# Recognition of the UPF0102 protein AB200_02475 by a minibinder

The target was the UPF0102 protein AB200_02475, from the Patescibacteria group.

Target sequence: MKLDNRTEKRKTGDLGENIACSFLEKKGFKIIERNYLRKWGEIDIIAQKGRVFRFIEVKSVSCATLQNVTPETMGAYRPEENVHPQKLKRLSRVIQTYLLEKGVDSDWQLDIVTVKIQMESRVARVEILENIII

Starting binder sequence: MRVPFTARVTVTATVFRDGRVRRIPVLVTARGERDPDGRGFVIYDATATYRDGDEERTDDVLVAVLSPATSRRLAQ

Predicted structure:
Amino acid sequence: MKLDNRTEKRKTGDLGENIACSFLEKKGFKIIERNYLRKWGEIDIIAQKGRVFRFIEVKSVSCATLQNVTPETMGAYRPEENVHPQKLKRLSRVIQTYLLEKGVDSDWQLDIVTVKIQMESRVARVEILENIII
Amino acid sequence: MRVPFTARVTVTATVFRDGRVRRIPVLVTARGERDPDGRGFVIYDATATYRDGDEERTDDVLVAVLSPATSRRLAQ
Repeated sequence: MKLDNRTEKRKTGDLGENIACSFLEKKGFKIIERNYLRKWGEIDIIAQKGRVFRFIEVKSVSCATLQNVTPETMGAYRPEENVHPQKLKRLSRVIQTYLLEKGVDSDWQLDIVTVKIQMESRVARVEILENIII
Repeated sequence: MRVPFTARVTVTATVFRDGRVRRIPVLVTARGERDPDGRGFVIYDATATYRDGDEERTDDVLVAVLSPATSRRLAQ
């Protein structure tokens, strides 16, 4: 019986994604669909703000230790947020699949939402990084 | 008869570089062809040029991630 590890990973990923969705709704996004899965990849969140579709990759990390976070230290904790070219290529392919399947001809862009969960303090820090093209 | 083009537009984009995340102006340069009647176009490749400190950098752009609005501006 080996479902437990997959269930726990799904629960952890679902937590970060739920936090991201709540953040996006407070920022005026309308959530359209979550976990759009195809053989070659997945889009975590598909949302809309105004007339523009937003394809959103969620990156979650959890911190077991309390840290004093300043603007200077915030920058030092972000290098893992880079989108690798291979991932960007997979995301773009899944985006095109979605556009064709749903008949969407609206404008769109790719965004990243980062969710940093501080377990000791039970707070999350959420940011949106808009218009990823590099 | 398709008409070749080279065009440039400036967009605001998120750039990840050297452990930093910045939302800055990026000059997108693209090459492609457009139909003479204005109905369609194709973009073959694109690059992004931006300031990174005192340096100017140019990176390849995966055309598939350019927004439709940016692509239409380039193909005008």

All structures and binding effects described here were predicted by computation, and none was measured.

## The binder's first strand

As a result of p.Val15Leu, much of the predicted affinity was lost relative to the starting design, which served as the baseline. Binder Val15 had rested against target Ile134, whereas the leucine design could not be placed reliably on the target. Both side chains are hydrophobic, so the likely difficulty was the added bulk or the loss of valine's strand-favoring β-branch.

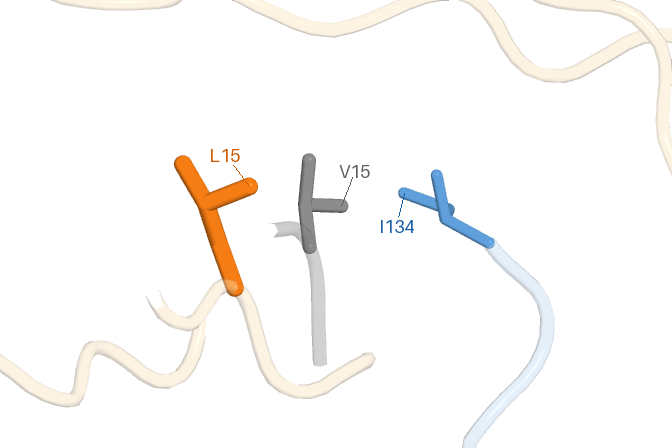
The site of p.Val15Leu beside target Ile134, with the old side chain in gray, the new one in orange and target residues in blue. These views use one predicted model apiece and draw its polar contacts as dashes; the text follows the consensus of the predictions, so the two can differ.

The predicted binding outlook for p.Phe16His was strongly negative. The binder's phenyl ring had lain against target Asn82, Ile112, Leu129 and Ile132, and with histidine no dependable binding mode emerged. A smaller, more polar ring was presumably a poor partner for this mostly aliphatic patch.

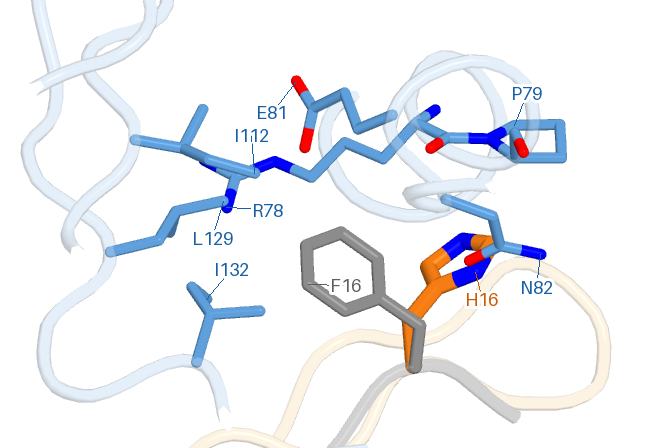
The p.Phe16His design laid onto the baseline pose, with target residues including Asn82, Ile112, Leu129 and Ile132.

When the binder was modified through p.Ala13Ile, its computed affinity fell steeply. The methyl group of binder Ala13 had touched target Ile133, but the isoleucine design had no well-defined position on the target. The space beside Ile133 may have been too tight for a branched side chain, however hydrophobic.

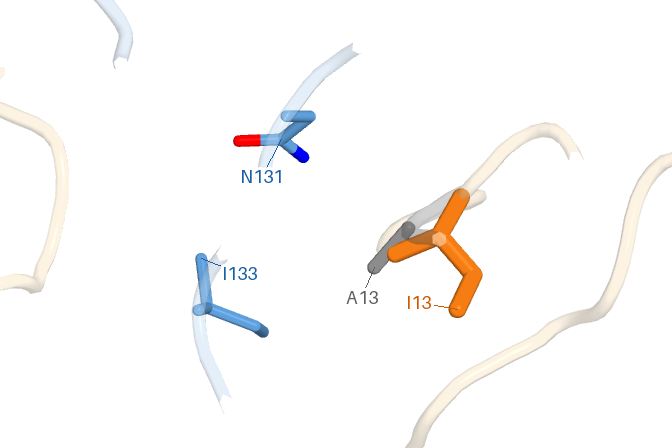
The p.Ala13Ile design superimposed on the baseline pose, near target Asn131 and Ile133.

## The hydrophobic surfaces at target Leu110 and Leu129

The bottom line on p.Val65Leu was greatly improved predicted binding, and this design became the baseline. Val65, in a binder loop, had reached only target Ile133. Leucine kept that contact and extended to Leu110 on a target strand and to Leu88 and Ser92 on a target helix. Its longer reach probably filled a hydrophobic space that valine had left open.

Elsewhere, binder Leu62 gained a main-chain hydrogen bond with target Ile133, and binder Phe16 exchanged target Asn82 for Glu80. Binder Val15 and Tyr50 lost touch with target Ile134.

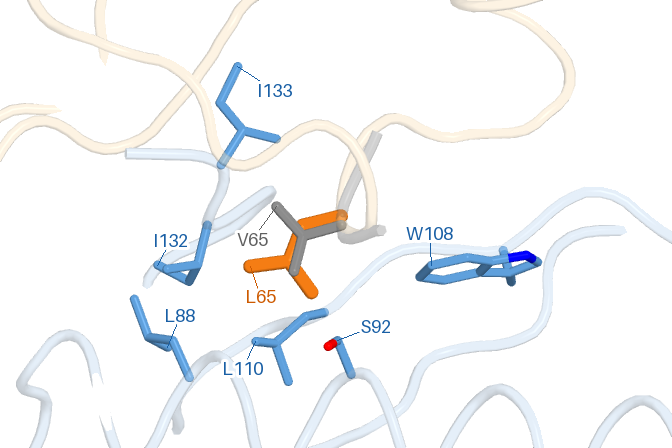
The p.Val65Leu mutation among target Leu88, Ser92, Trp108, Leu110, Ile132 and Ile133.

The models indicated that if p.Val21Ala were made, binding would probably be improved, and the mutation was carried forward with Leu65. On the binder's second strand, alanine met target Leu129 just as valine had, while binder Phe16 lost its contact with target Glu80. A methyl group apparently sufficed here, although the contacts did not explain the gain.

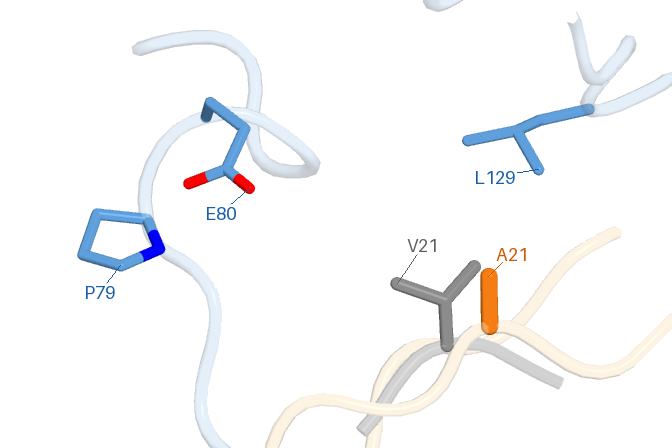
The p.Val21Ala mutation with target Pro79, Glu80 and Leu129.

## Around target Ile133 and Ile134

With p.Asp59Lys introduced, the computed verdict for binding was essentially no change, and the baseline kept aspartate. Either side chain, projecting from the binder's fourth strand, lay against target Ile134. Neither formed a salt bridge with the target, which may be why reversing the charge mattered so little.

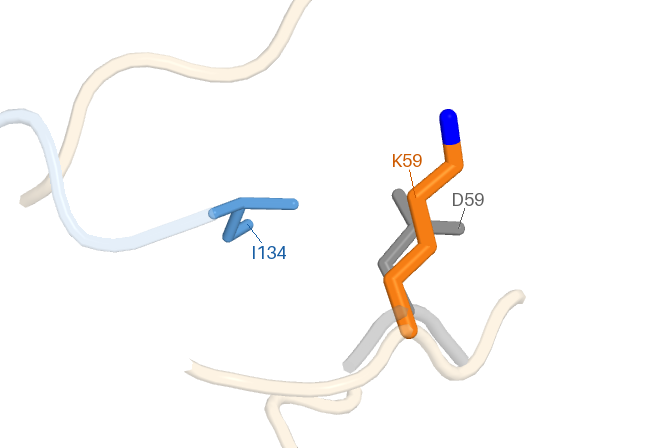
The p.Asp59Lys mutation next to target Ile134.

As a result of p.Ala48Met, modelled affinity dropped sharply. Ala48, on the binder's third strand, had contacted target Ile134, and the methionine design yielded no trustworthy complex. A long side chain plausibly took up room needed by this terminal residue of the target.

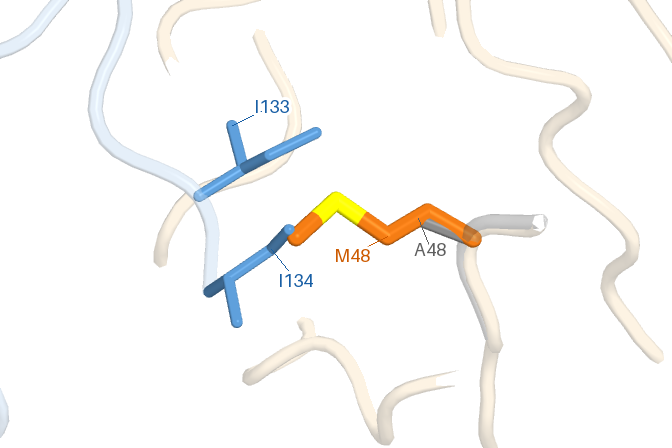
The p.Ala48Met design laid onto the baseline pose, with target Ile133 and Ile134.

For p.Ala13Arg, the predicted binding outlook was far poorer than for the baseline. The close contact between binder Ala13 and target Ile133 gave way to an uncertain placement of the whole binder. Arginine, like isoleucine, was probably too large, and it also brought a charge toward a nonpolar side chain.

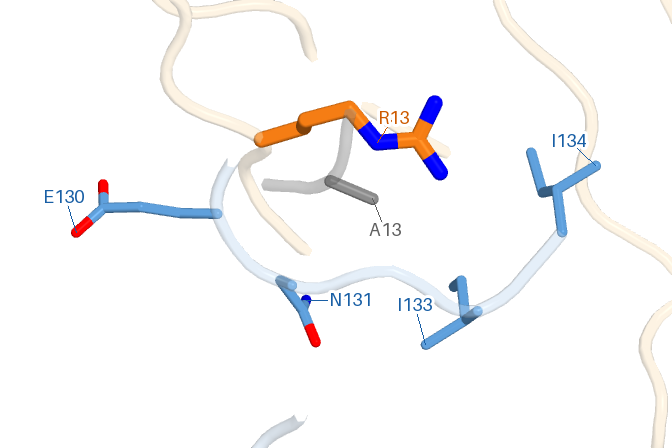
The p.Ala13Arg design overlaid on the baseline pose, with target Glu130, Asn131, Ile133 and Ile134.

Modifying the binder through p.Val61Trp lowered its expected affinity by a wide margin. Val61, in a binder loop, had leaned on target Ile133, whereas the tryptophan design could not be positioned with confidence. The indole ring was likely more than this compact site could accommodate.

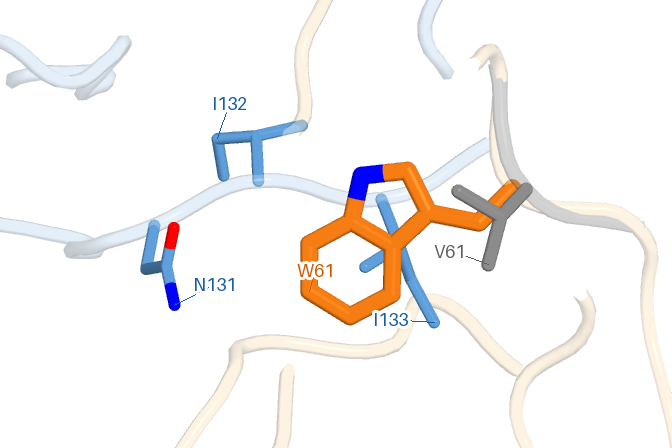
The p.Val61Trp mutation beside target Asn131, Ile132 and Ile133.

## The paired strands and their flanks

The bottom line on p.Thr14Gln was much poorer predicted binding. Binder Thr14 had joined the first strand to the target through main-chain hydrogen bonds with Glu130 and Asn131. It had also hydrogen-bonded through its side chain to the backbone of target Glu130 and nestled against Leu129 and Ile132. Glutamine gave no reliable complex. Although polar, it is long and flexible, and probably could not replace a hydroxyl and a methyl group held close to the backbone.

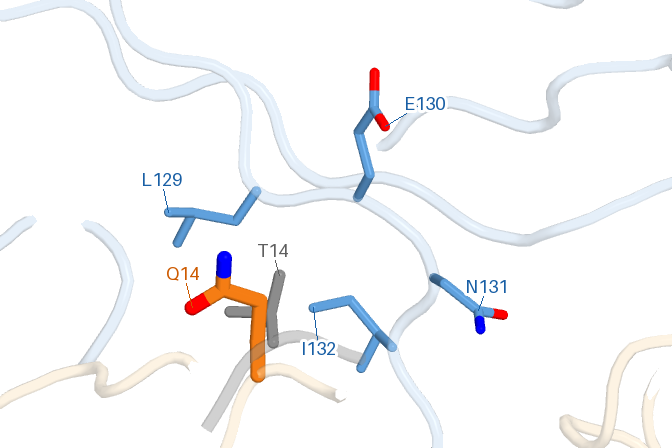
The p.Thr14Gln mutation along target Leu129, Glu130, Asn131 and Ile132.

If p.Phe16Arg were made, the models suggested, binding would be severely compromised. In this baseline, binder Phe16 lay against target Asn82 and Leu129, and with arginine the binding mode became uncertain. Taken with the histidine design, this pointed to a need for a large nonpolar side chain.

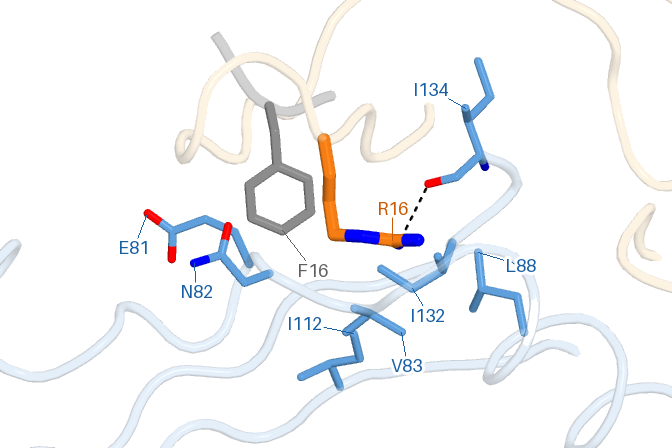
The p.Phe16Arg mutation with target residues including Glu81, Asn82, Ile112 and Ile132.

Once p.Asp18Tyr was introduced, the predicted verdict for binding was a large impairment. Neither aspartate nor tyrosine at this binder loop position made a persistent contact with the target, so the interface offered no explanation. Aspartate often stabilizes turns, and an effect on the loop between the binder's first two strands was one possibility.

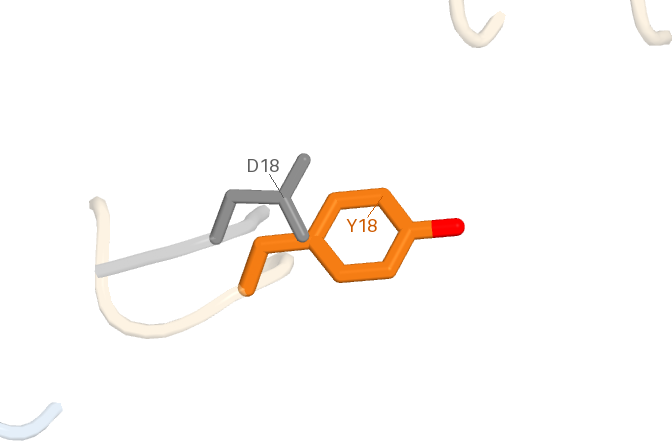
The p.Asp18Tyr mutation, with no target residue near enough to be drawn.

As a result of p.Ala69Tyr, predicted affinity was neither appreciably gained nor lost, and alanine was retained. Position 69, in the binder's helix, made the same backbone hydrogen bond to target Asp107 in both designs. Such a bond needs no particular side chain, and the ring found no additional partner.

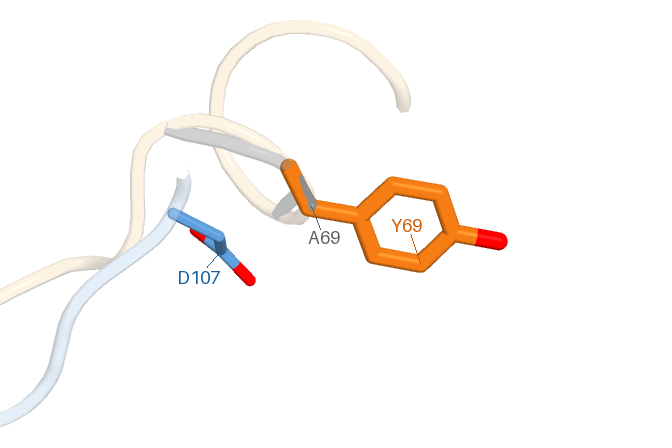
The p.Ala69Tyr mutation near target Asp107.

The computed binding outlook for p.Ala13Gly was strongly unfavorable. Where binder Ala13 had sat against target Ile133, glycine only grazed Glu130, Asn131 and Ile133. Binder Leu62 lost its main-chain bond with target Ile133, binder Leu65 lost contact with that same residue, and binder Arg23 no longer lay against target Glu130.

New interactions did not compensate: binder Thr14 gained a main-chain bond with target Ile133, while binder Phe16 and Tyr50 reached target Ile112 and Ile134, respectively. With larger and smaller residues both faring badly, alanine seemed to fill the space without crowding it or loosening the strand.

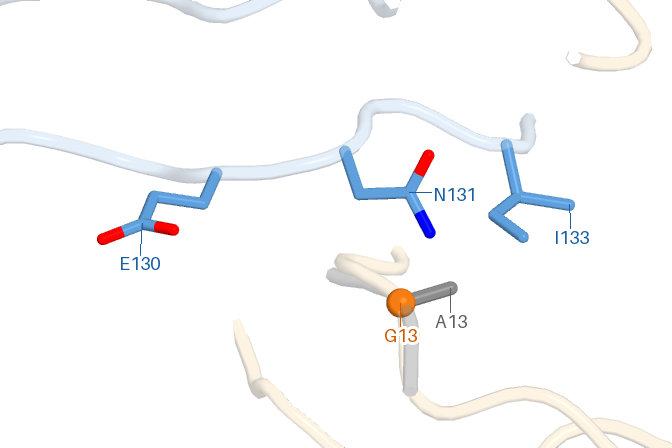
The p.Ala13Gly mutation opposite target Glu130, Asn131 and Ile133.

When the binder was altered through p.Arg23Asn, its predicted affinity rose, and Asn23 joined Ala21 and Leu65 in the baseline. Arg23, on the binder's second strand, had rested against target Glu130 and formed a salt bridge with it. Asparagine instead hydrogen-bonded to that residue's backbone, and binder Phe16 regained target Glu80. A short amide aimed at the main chain may have been worth more than an ion pair that restrained a long, flexible side chain.

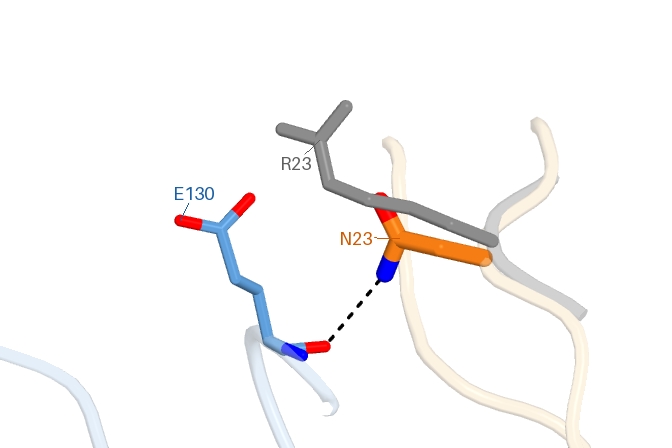
The p.Arg23Asn mutation beside target Glu130.

## The binder's loops and third strand

The bottom line on p.Gly19Gln was that modelled binding was about the same, so glycine stayed. In the binder's loop, Gly19 had made a backbone hydrogen bond to target Arg78, whereas glutamine lay against target Arg78 and Pro79. Binder Phe16 also traded target Glu80 for Asn82. These exchanges appeared roughly to cancel.

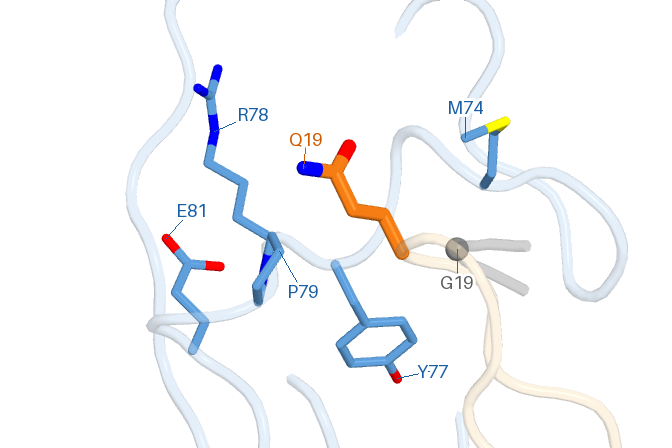
The p.Gly19Gln mutation with target Met74, Tyr77, Arg78, Pro79 and Glu81.

Were p.Ala48Phe made, binding would be expected to suffer greatly. Binder Ala48 had still touched target Ile134 in this baseline, and the phenylalanine design found no convincing fit. A rigid ring thus fared like flexible methionine, strengthening the inference that room was limited.

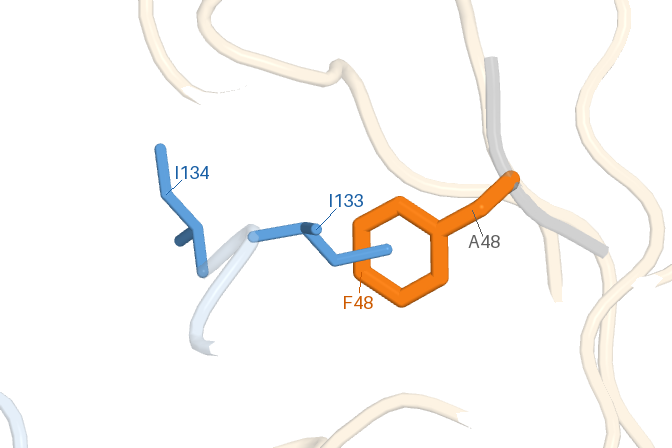
The p.Ala48Phe mutation beside target Ile133 and Ile134.

With p.Leu62Trp introduced, the predicted verdict for binding was no real change, and the baseline stood. In the binder's loop, tryptophan preserved leucine's contacts with target Leu88 and Lys89 and its main-chain bond with Ile133. It also spread over target Pro85, Ile133 and Ile134. However, binder Leu65 lost target Leu88 and binder Phe16 lost target Glu80, which may have offset the broader coverage.

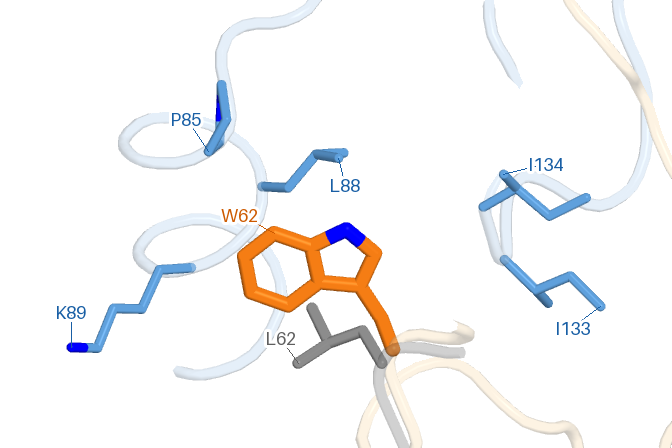
The p.Leu62Trp mutation among target Pro85, Leu88, Lys89, Ile133 and Ile134.

## The whole interface

The best design carried p.Val21Ala + p.Arg23Asn + p.Val65Leu. It was predicted to bind far better than the starting design, through a confidently modelled interface.

Final binder sequence: MRVPFTARVTVTATVFRDGRARNIPVLVTARGERDPDGRGFVIYDATATYRDGDEERTDDVLVALLSPATSRRLAQ

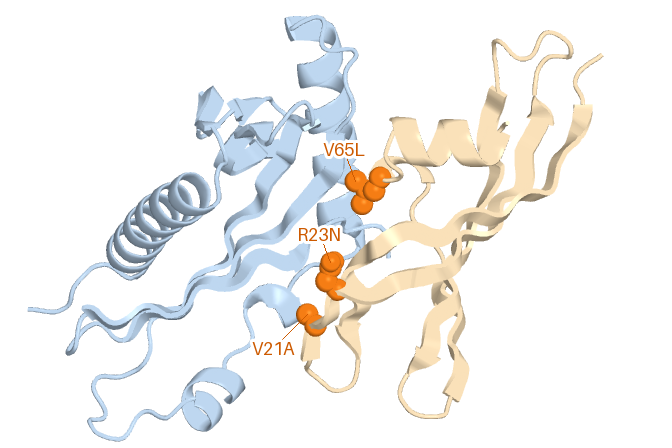
The final complex, with the target in pale blue, the binder in pale orange and the side chains that differ from the start as orange spheres.

The predictions favored a binder that paired its backbone with the target's C-terminal strand, from Leu129 to Ile134, and surrounded that strand's hydrophobic side chains with residues of matching size. Binder Thr12, Thr14, Asn23 and Leu62 supplied the hydrogen bonds, with threonine preferred to glutamine at 14 and a short amide to arginine at 23. For packing, the models favored alanine at binder positions 13, 21 and 48, valine at 61, a nonpolar ring at 16, and a leucine at 65 long enough to link target Ile133 with Leu88 and Leu110.

Binder positions 19, 59, 62 and 69 each tolerated the replacement tried, without predicted benefit. The predictions weighed against added bulk at 13, 15, 48 and 61, glycine at 13, and polar or charged residues at 16. They also disfavored tyrosine in place of Asp18, even though that position made no lasting contact with the target.